# Shaping a minibinder against a Lactobacillus DUF2255 protein

The target, a DUF2255 family protein from Lactobacillus: MTEWTSEELKDFADVEALQNRPYEDDGKTFEQDIPTWTVPAGGKLYVRGAKGGDTKWVAFGTKNGGQVAVNGKKYEVDYELVTGPAEIEAVTAAFKNKYPAGPILTMMTGKVAESATVKLVKR

The starting design, a 73-residue minibinder: MSRRERLLFLLIYAASFYIFLEKNPDLLQNFEEAYKHFMKTQPGGDDFDPEEERILRRLARIVFKIVKRRRRQ

The predicted pose of the binder on its target:
């Protein structure tokens, strides 16, 4: 496991979304490749599933890992579902600090999205 | 997701598109460009299946016409 550098975390903090590319079971084909909101918090990097944890991208990502991309830089990652309430709360606060108030932020800071808080761990 | 939950999910995005257009009036010239720009940054876009995207595009076009009409002066 490799820690994110401060420079890498700044790259993610400064963009609205990363490209989120969980692998299918072959470990080579992307199940999805779409923009996903992201926040650094406590030296870690997080995303959330707006539809909750029972979605394909969360299932394939947690099973097979994936790739995330920012500013043309690509990183192989593992997806770890976050279950600790304090960590989830810190991630919720980070979303509120980064993104403007509105219906999408309300959805992303609600109970469904919180249950799908995912830590992105560099391989 | 139930059919109702999927519709609510899509309506949240349509409402967010309305707010997005109000904050970015220069994008009211071309629906396709406005919609593409909006969708590039949205977190829920990661799970839109083709049917959901078709419905959302319809809702977004309605929203676009509403906002454009309100601001045509």
């Amino acid at each position: 496991m490799t820690e994110w550098t401060s420079e890498e975390l700044k790259d993610f903090a400064d963009v609205e979304a990363l490209q989120n590319r969980p692998y299918e079971d072959d470990g080579k084909t992307f199940e999805q490749d779409i923009p996903t909101w992201t926040v650094p918090a406590g030296g870690k990097l997080y995303v959330r599933g707006a539809k909750g944890g029972d979605t394909k991208w969360v299932a394939f990502g947690t099973k097979n890992g994936g790739q995330v991309a920012v500013n043309g830089k690509k990183y192989e990652v593992d997806y770890e579902l976050v279950t600790g309430p304090a960590e989830i709360e810190a991630v919720t606060a980070a979303f509120k600090n980064k993104y403007p108030a509105g219906p999408i932020l309300t959805m992303m800071t609600g109970k469904v999205a919180e249950s799908a808080t995912v830590k992105l761990v560099k391989r | 997701m139930s059919r109702r939950e999927r519709l609510l999910f899509l309506l949240i995005y349509a409402a967010s598109f309305y707010i997005f257009l109000e904050k970015n009036p220069d994008l009211l010239q071309n629906f396709e460009e406005a919609y593409k720009h909006f969708m590039k940054t949205q977190p829920g876009g990661d799970d839109f299946d083709p049917e959901e995207e078709r419905i959302l595009r319809r809702l977004a076009r309605i929203v676009f016409k509403i906002v454009k009409r309100r601001r045509r002066q």

The site combines a largely nonpolar patch of the target (W37, P103, I104, M107 and M108) with a polar stretch around its K51. The binder approaches with helix 1, the end of helix 2, the following loop and the start of helix 3.

All structures and binding effects described here come from computational prediction, not from laboratory measurement. Each round makes substitutions in the template, meaning the best design so far, and is judged against it.

## Helix 1 and the ends of the chain

Do I12L and I66E make the binder bind the target better? No, predicted binding stays about the same, and the template stands. In helix 1, leucine covers target P103 and M107 as isoleucine does, while position 66 in helix 3 has no lasting target contact either way. The binder's E5 gains packing on target V112 and its R6 a salt bridge to target D54, but its S16 loses a hydrogen bond to the backbone of target I104.

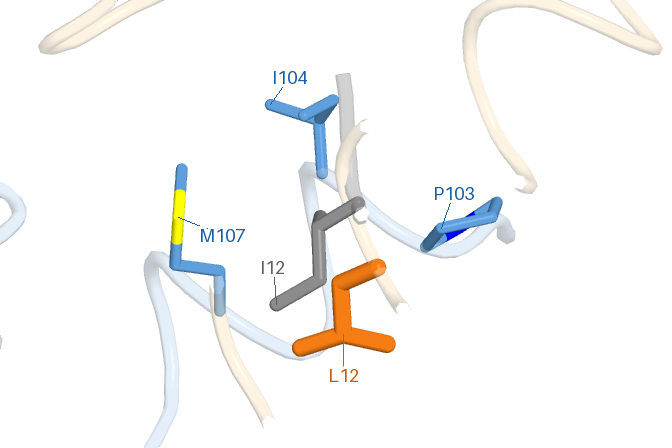
I12L beside target P103, I104 and M107, with the old side chain in gray, the new one in orange and target residues in blue. Throughout, dashed lines are the polar contacts of just the one model drawn; the text counts only contacts that most of the models share.

How would you describe the impact of S2T on binding? Negligible, by the prediction, so it is not kept. Neither serine nor threonine at this N-terminal position holds a contact with the target, which probably leaves the extra methyl group nothing to act on.

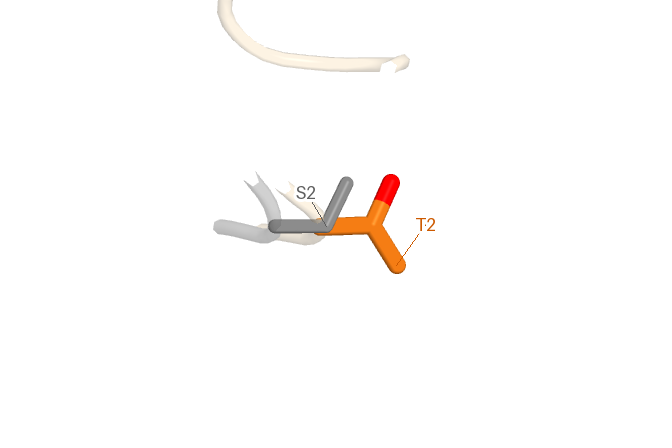
S2T, with no target residue close enough to be drawn.

## The loop between helices 2 and 3

With P43M, is binding tightened or loosened? Greatly loosened, according to the model. The binder's P43 rests against target W37, I104 and M108, whereas the methionine variant cannot be placed reliably. Both side chains are nonpolar, so proline's compact ring and its restraint on the loop backbone are probably what matter.

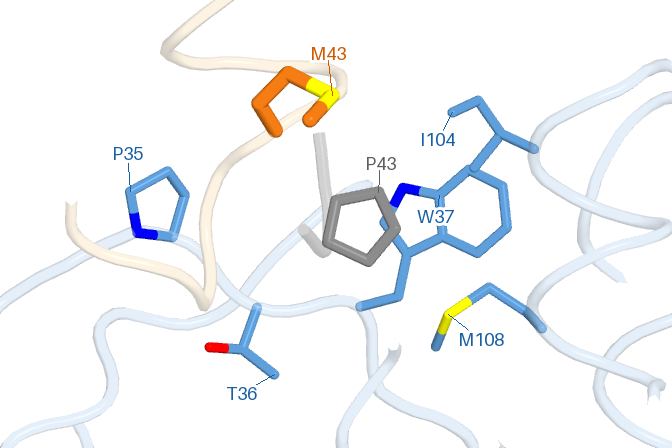
P43M laid onto the template's pose, near target W37, I104 and M108.

Do Q42R and D46Y make this a weaker binder? No, predicted binding is essentially unchanged, and neither is adopted. The binder's Q42 only grazes target P35, W37 and I104, and arginine makes no steady contact. Its D46 lies against target I34, while tyrosine lies against target K51 and M107 instead.

The binder's D47 gains a hydrogen bond to the backbone of target K56. However, its F9 loses target K51, its P43 loses target M108, and its S16 loses the hydrogen bond to target I104. These gains and losses may roughly cancel.

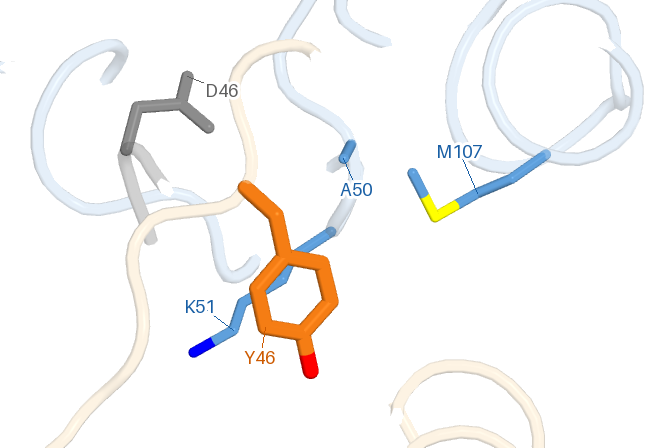
D46Y near target A50, K51 and M107, with the old binder laid onto the new pose.

Do D47E and E52L improve binding? No, the variant is predicted to bind worse. In the template, the binder's D47 packs on target K51 and hydrogen-bonds to it through the backbone, while its E52, in helix 3, forms a salt bridge with the same lysine. The variant's position is uncertain. Leucine cannot keep the salt bridge and glutamate may be too long, but either could be responsible.

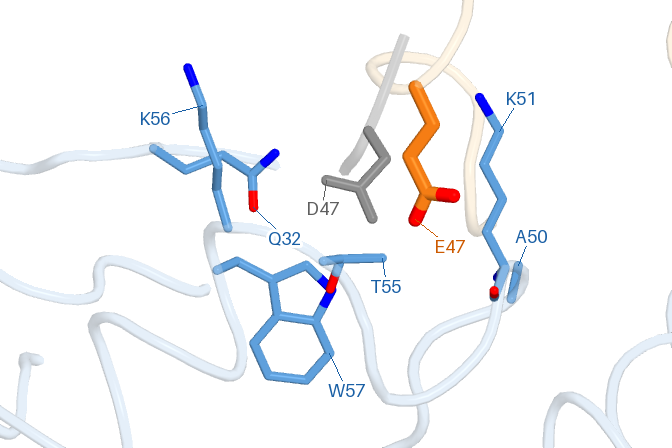
D47E among target Q32, K51, T55 and K56.

What impact does Q42F have on binding? A negative one, the model suggests. The binder's glutamine only skims target P35, W37 and I104, yet phenylalanine leaves no dependable binding arrangement. Those light contacts do not explain the loss. Arginine is tolerated here alongside D46Y, so the trouble may be the rigid ring rather than size alone.

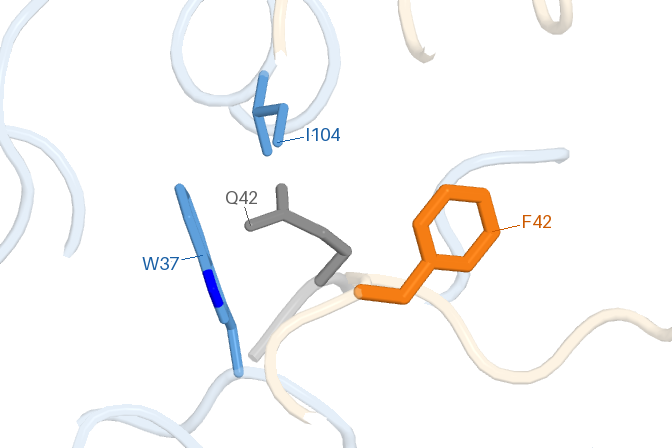
Q42F beside target W37 and I104.

## Where helix 1, helix 2 and the loop meet the target

Do F9W and D47W tighten or loosen binding? They are predicted to loosen it. The binder's F9 sits on target K51 and M107, and its D47 also meets that lysine. With tryptophan at both positions, the model finds no convincing placement. The large rings may crowd the area around target K51, though their effects cannot be separated.

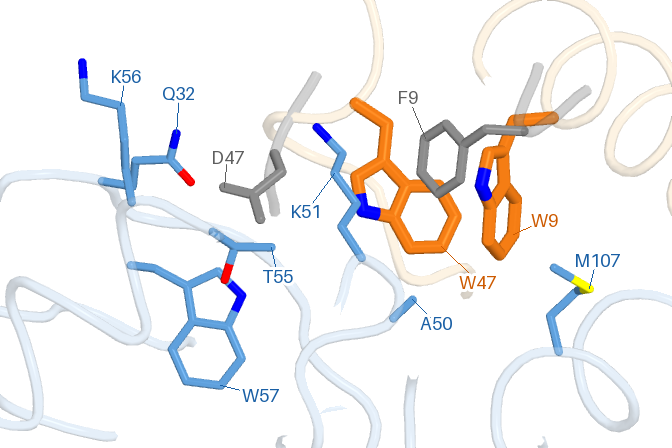
D47W and F9W, with target residues including A50, K51, W57 and M107.

Does Y13T weaken the binder? Yes, it is computed to be weaker. The binder's Y13 extends from helix 1 onto target I104 and M107, and with threonine the docking becomes uncertain. A short side chain probably cannot cover the same nonpolar surface, and threonine's branching is also less suited to a helix.

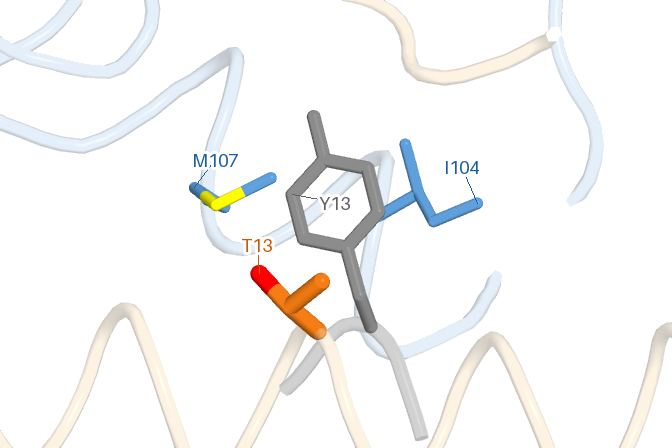
Y13T next to target I104 and M107.

Do I12L and K40R give better binding? Yes, predicted binding goes up, and this design becomes the template, carrying both substitutions forward. The binder's L12 keeps the packing on target P103 and M107, and its R40, in helix 2, just brushes target P35 as lysine does. Its S16 loses the hydrogen bond to the backbone of target I104.

These contacts do not account for the gain. I12L brings no improvement when paired with I66E, which might point to K40R, but neither substitution is tested alone.

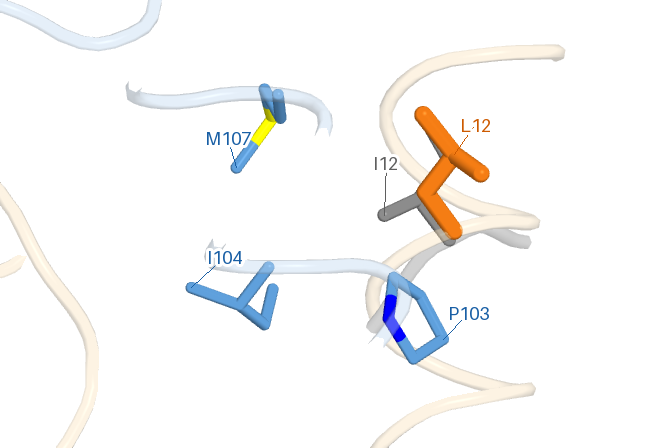
I12L against target P103, I104 and M107.

## Around the target's M107 and M108

How does P43D affect binding? Very negatively, in the prediction. The binder's proline packs on target W37, I104 and M108, and the aspartate variant has no trustworthy fit. Burying a charge there would be costly. Since nonpolar methionine also does badly, the shared cause is more likely the loss of proline's shape and stiffness.

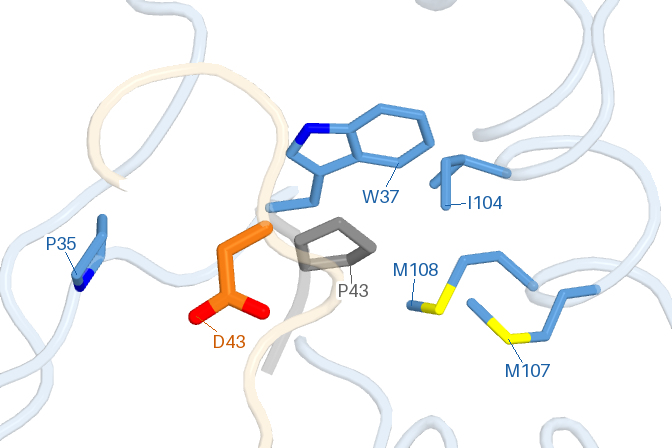
P43D laid onto the template's pose, near target W37, I104, M107 and M108.

With F9W and E52T, is binding tighter or looser? Much looser, as modelled. In this template the binder's F9 touches target A50, K51 and M107, while its E52 pairs with the charge of target K51. The model cannot settle on a position for the variant. Threonine cannot form that salt bridge and tryptophan may be too bulky, so both are suspects.

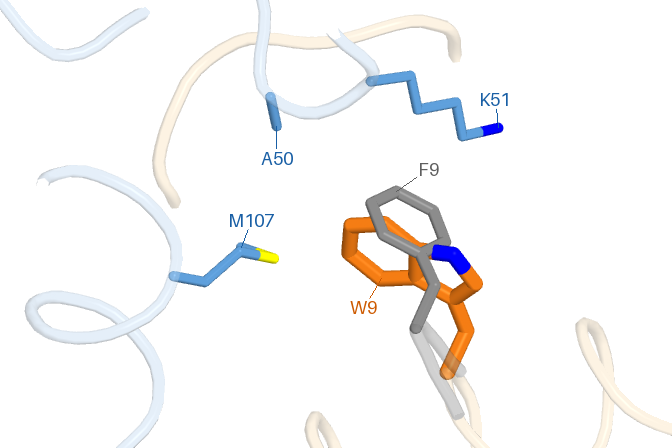
F9W beside target A50, K51 and M107.

Do L12Y and E52R make this a weaker binder? Yes, far weaker by prediction. The binder's L12 packing on target P103 and M107 and its E52 salt bridge give way to an unresolved complex. Tyrosine may overfill the leucine's space, and arginine would bring a positive charge toward target K51. Every variant lacking E52 does worse, although each also carries another substitution.

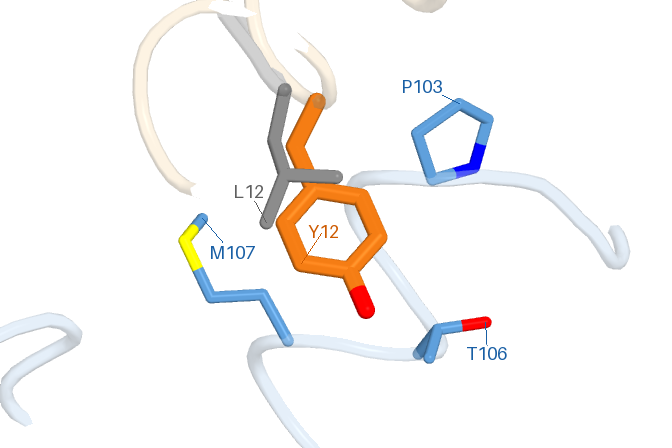
L12Y laid onto the template's pose, near target P103, T106 and M107.

## Along helix 1 and the target's K51 region

Do R4E and F9I help binding? No, the model expects worse binding. Binder position 4 has no stable target contact with either charge. At position 9, isoleucine keeps target K51 and M107 but loses target A50. The reduced coverage is a plausible cause, though an indirect effect of reversing the charge cannot be excluded.

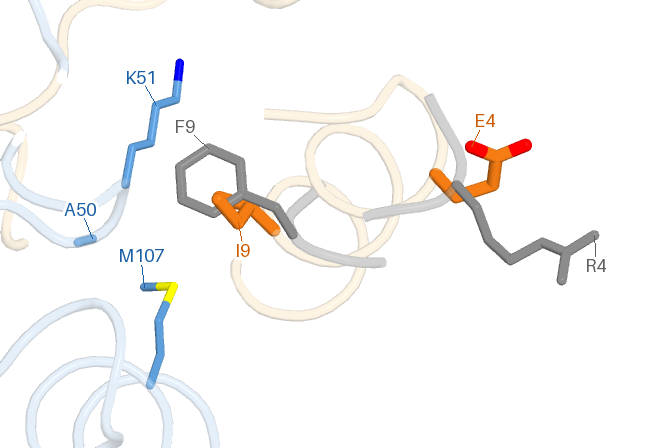
F9I and R4E, with target A50, K51 and M107.

How would you describe the impact of L12Y and D47Y? Strongly negative, by the computation. The binder's L12 covers target P103 and M107. Its D47 now hydrogen-bonds to target Q32 and the backbone of target K56, packs on target T55, and bonds to target K51 through its own backbone. No reliable placement emerges with the tyrosines. A bulky ring would struggle to reproduce that polar network, but L12Y may contribute too.

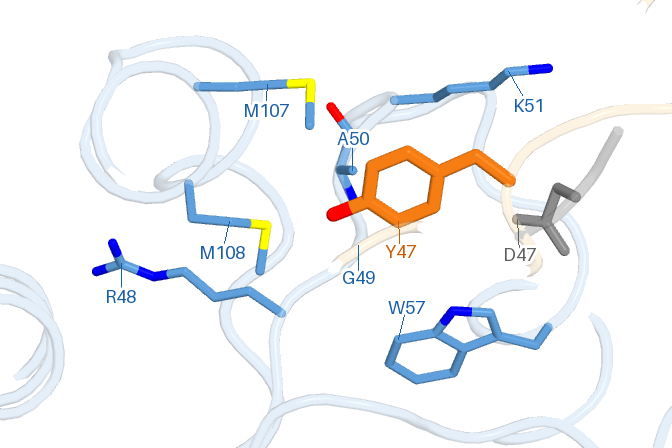
D47Y laid onto the template's pose, near target A50, K51, W57 and M107.

Does F9S tighten or loosen binding? It loosens it, the prediction says. The binder's phenylalanine spans target A50, K51 and M107, while serine only just reaches target M107. This lone substitution shows that F9 matters. Together with the isoleucine and tryptophan variants, it suggests a space suited to a flat ring of moderate size.

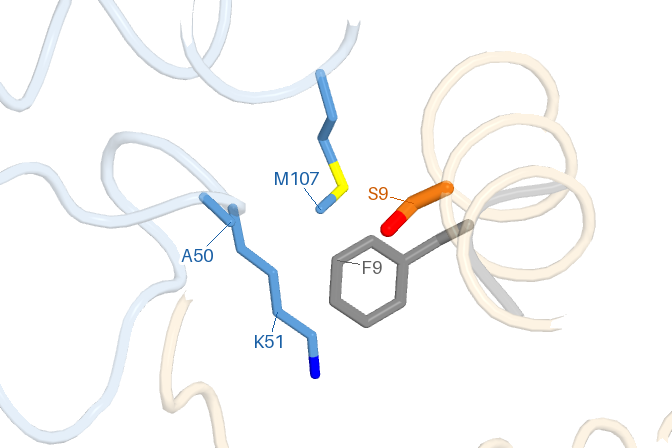
F9S facing target A50, K51 and M107.

Do R6Y and D47N weaken binding? Yes, in the model they do. The binder's R6 forms a salt bridge with target D54, despite sitting near the like charge of target K51, and its D47 engages target Q32, K51, T55 and K56. The variant's binding position is unclear. Asparagine keeps aspartate's size, so charge or hydrogen-bond pattern may matter at position 47, but the removal of R6 could equally explain the result.

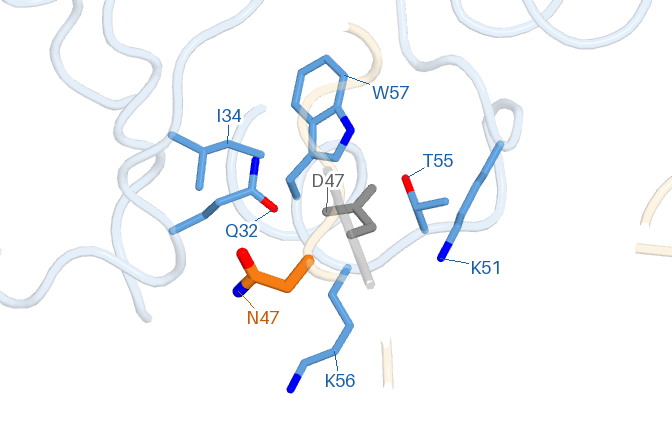
D47N among target Q32, K51, T55 and K56.

Does S16G make the binder bind better? Yes, predicted binding rises greatly, and the substitution is kept. In the template, the binder's S16 packs on target I104 but no longer hydrogen-bonds to it. Glycine has only faint contact with target P103 and I104.

Glycine usually destabilizes a helix and adds little contact itself, so the benefit is probably indirect. Removing the side chain may let helix 1 seat more closely and avoid burying an unpaired hydroxyl. Consistent with this, the design shows packing absent at the start: the binder's A15 on target P103, its L12 on target T106 and its F38 on target I104.

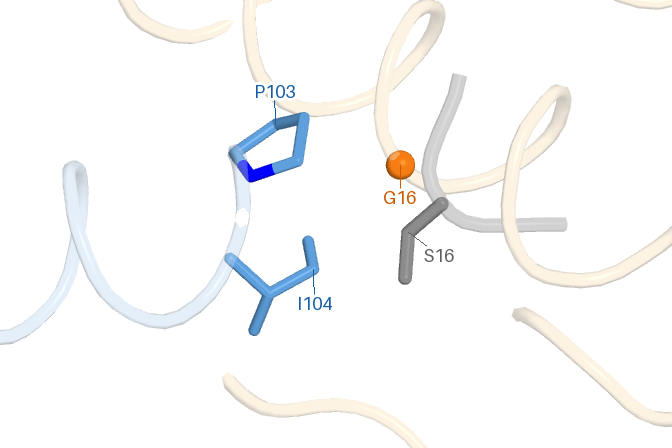
S16G next to target P103 and I104.

## What this target wants from a binder

The best design carries I12L, K40R and S16G. It has a confidently modelled interface and is predicted to bind far better than the starting design.

Its sequence: MSRRERLLFLLLYAAGFYIFLEKNPDLLQNFEEAYKHFMRTQPGGDDFDPEEERILRRLARIVFKIVKRRRRQ

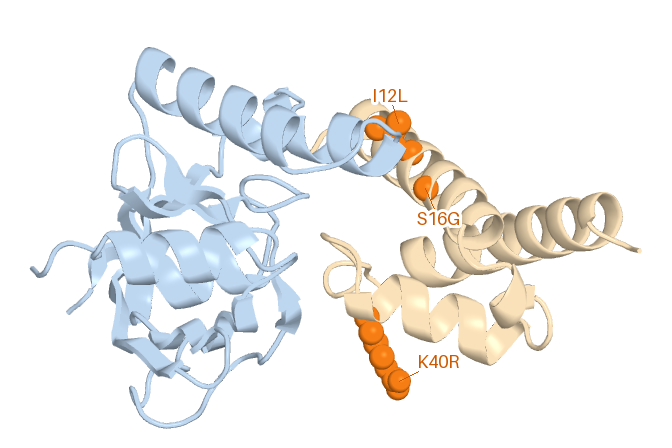
The final complex, with the target in pale blue, the binder in pale orange and side chains that differ from the start as orange spheres.

The predictions favor close nonpolar packing over the target's P103, I104 and M107. On the binder, that means phenylalanine at 9, an aliphatic residue such as leucine at 12 and a broad ring such as tyrosine at 13, with glycine leaving room at 16. The binder's A15, I19 and F38 extend this surface, and its P43 supplies a compact, rigid contact with target W37, I104 and M108.

Around target K51, they favor keeping the binder's acidic residues: D47 for its hydrogen bonds and E52 for its salt bridge. This evidence is less direct, because both are only changed alongside other positions.

The clearest things to avoid in the binder are replacing P43, shrinking F9 or Y13, and putting phenylalanine at 42. Larger rings at 9, 12 and 47 also fare poorly, though only in paired substitutions. Above all, the predictions favor a close fit over added bulk, since the largest gain comes from removing a side chain.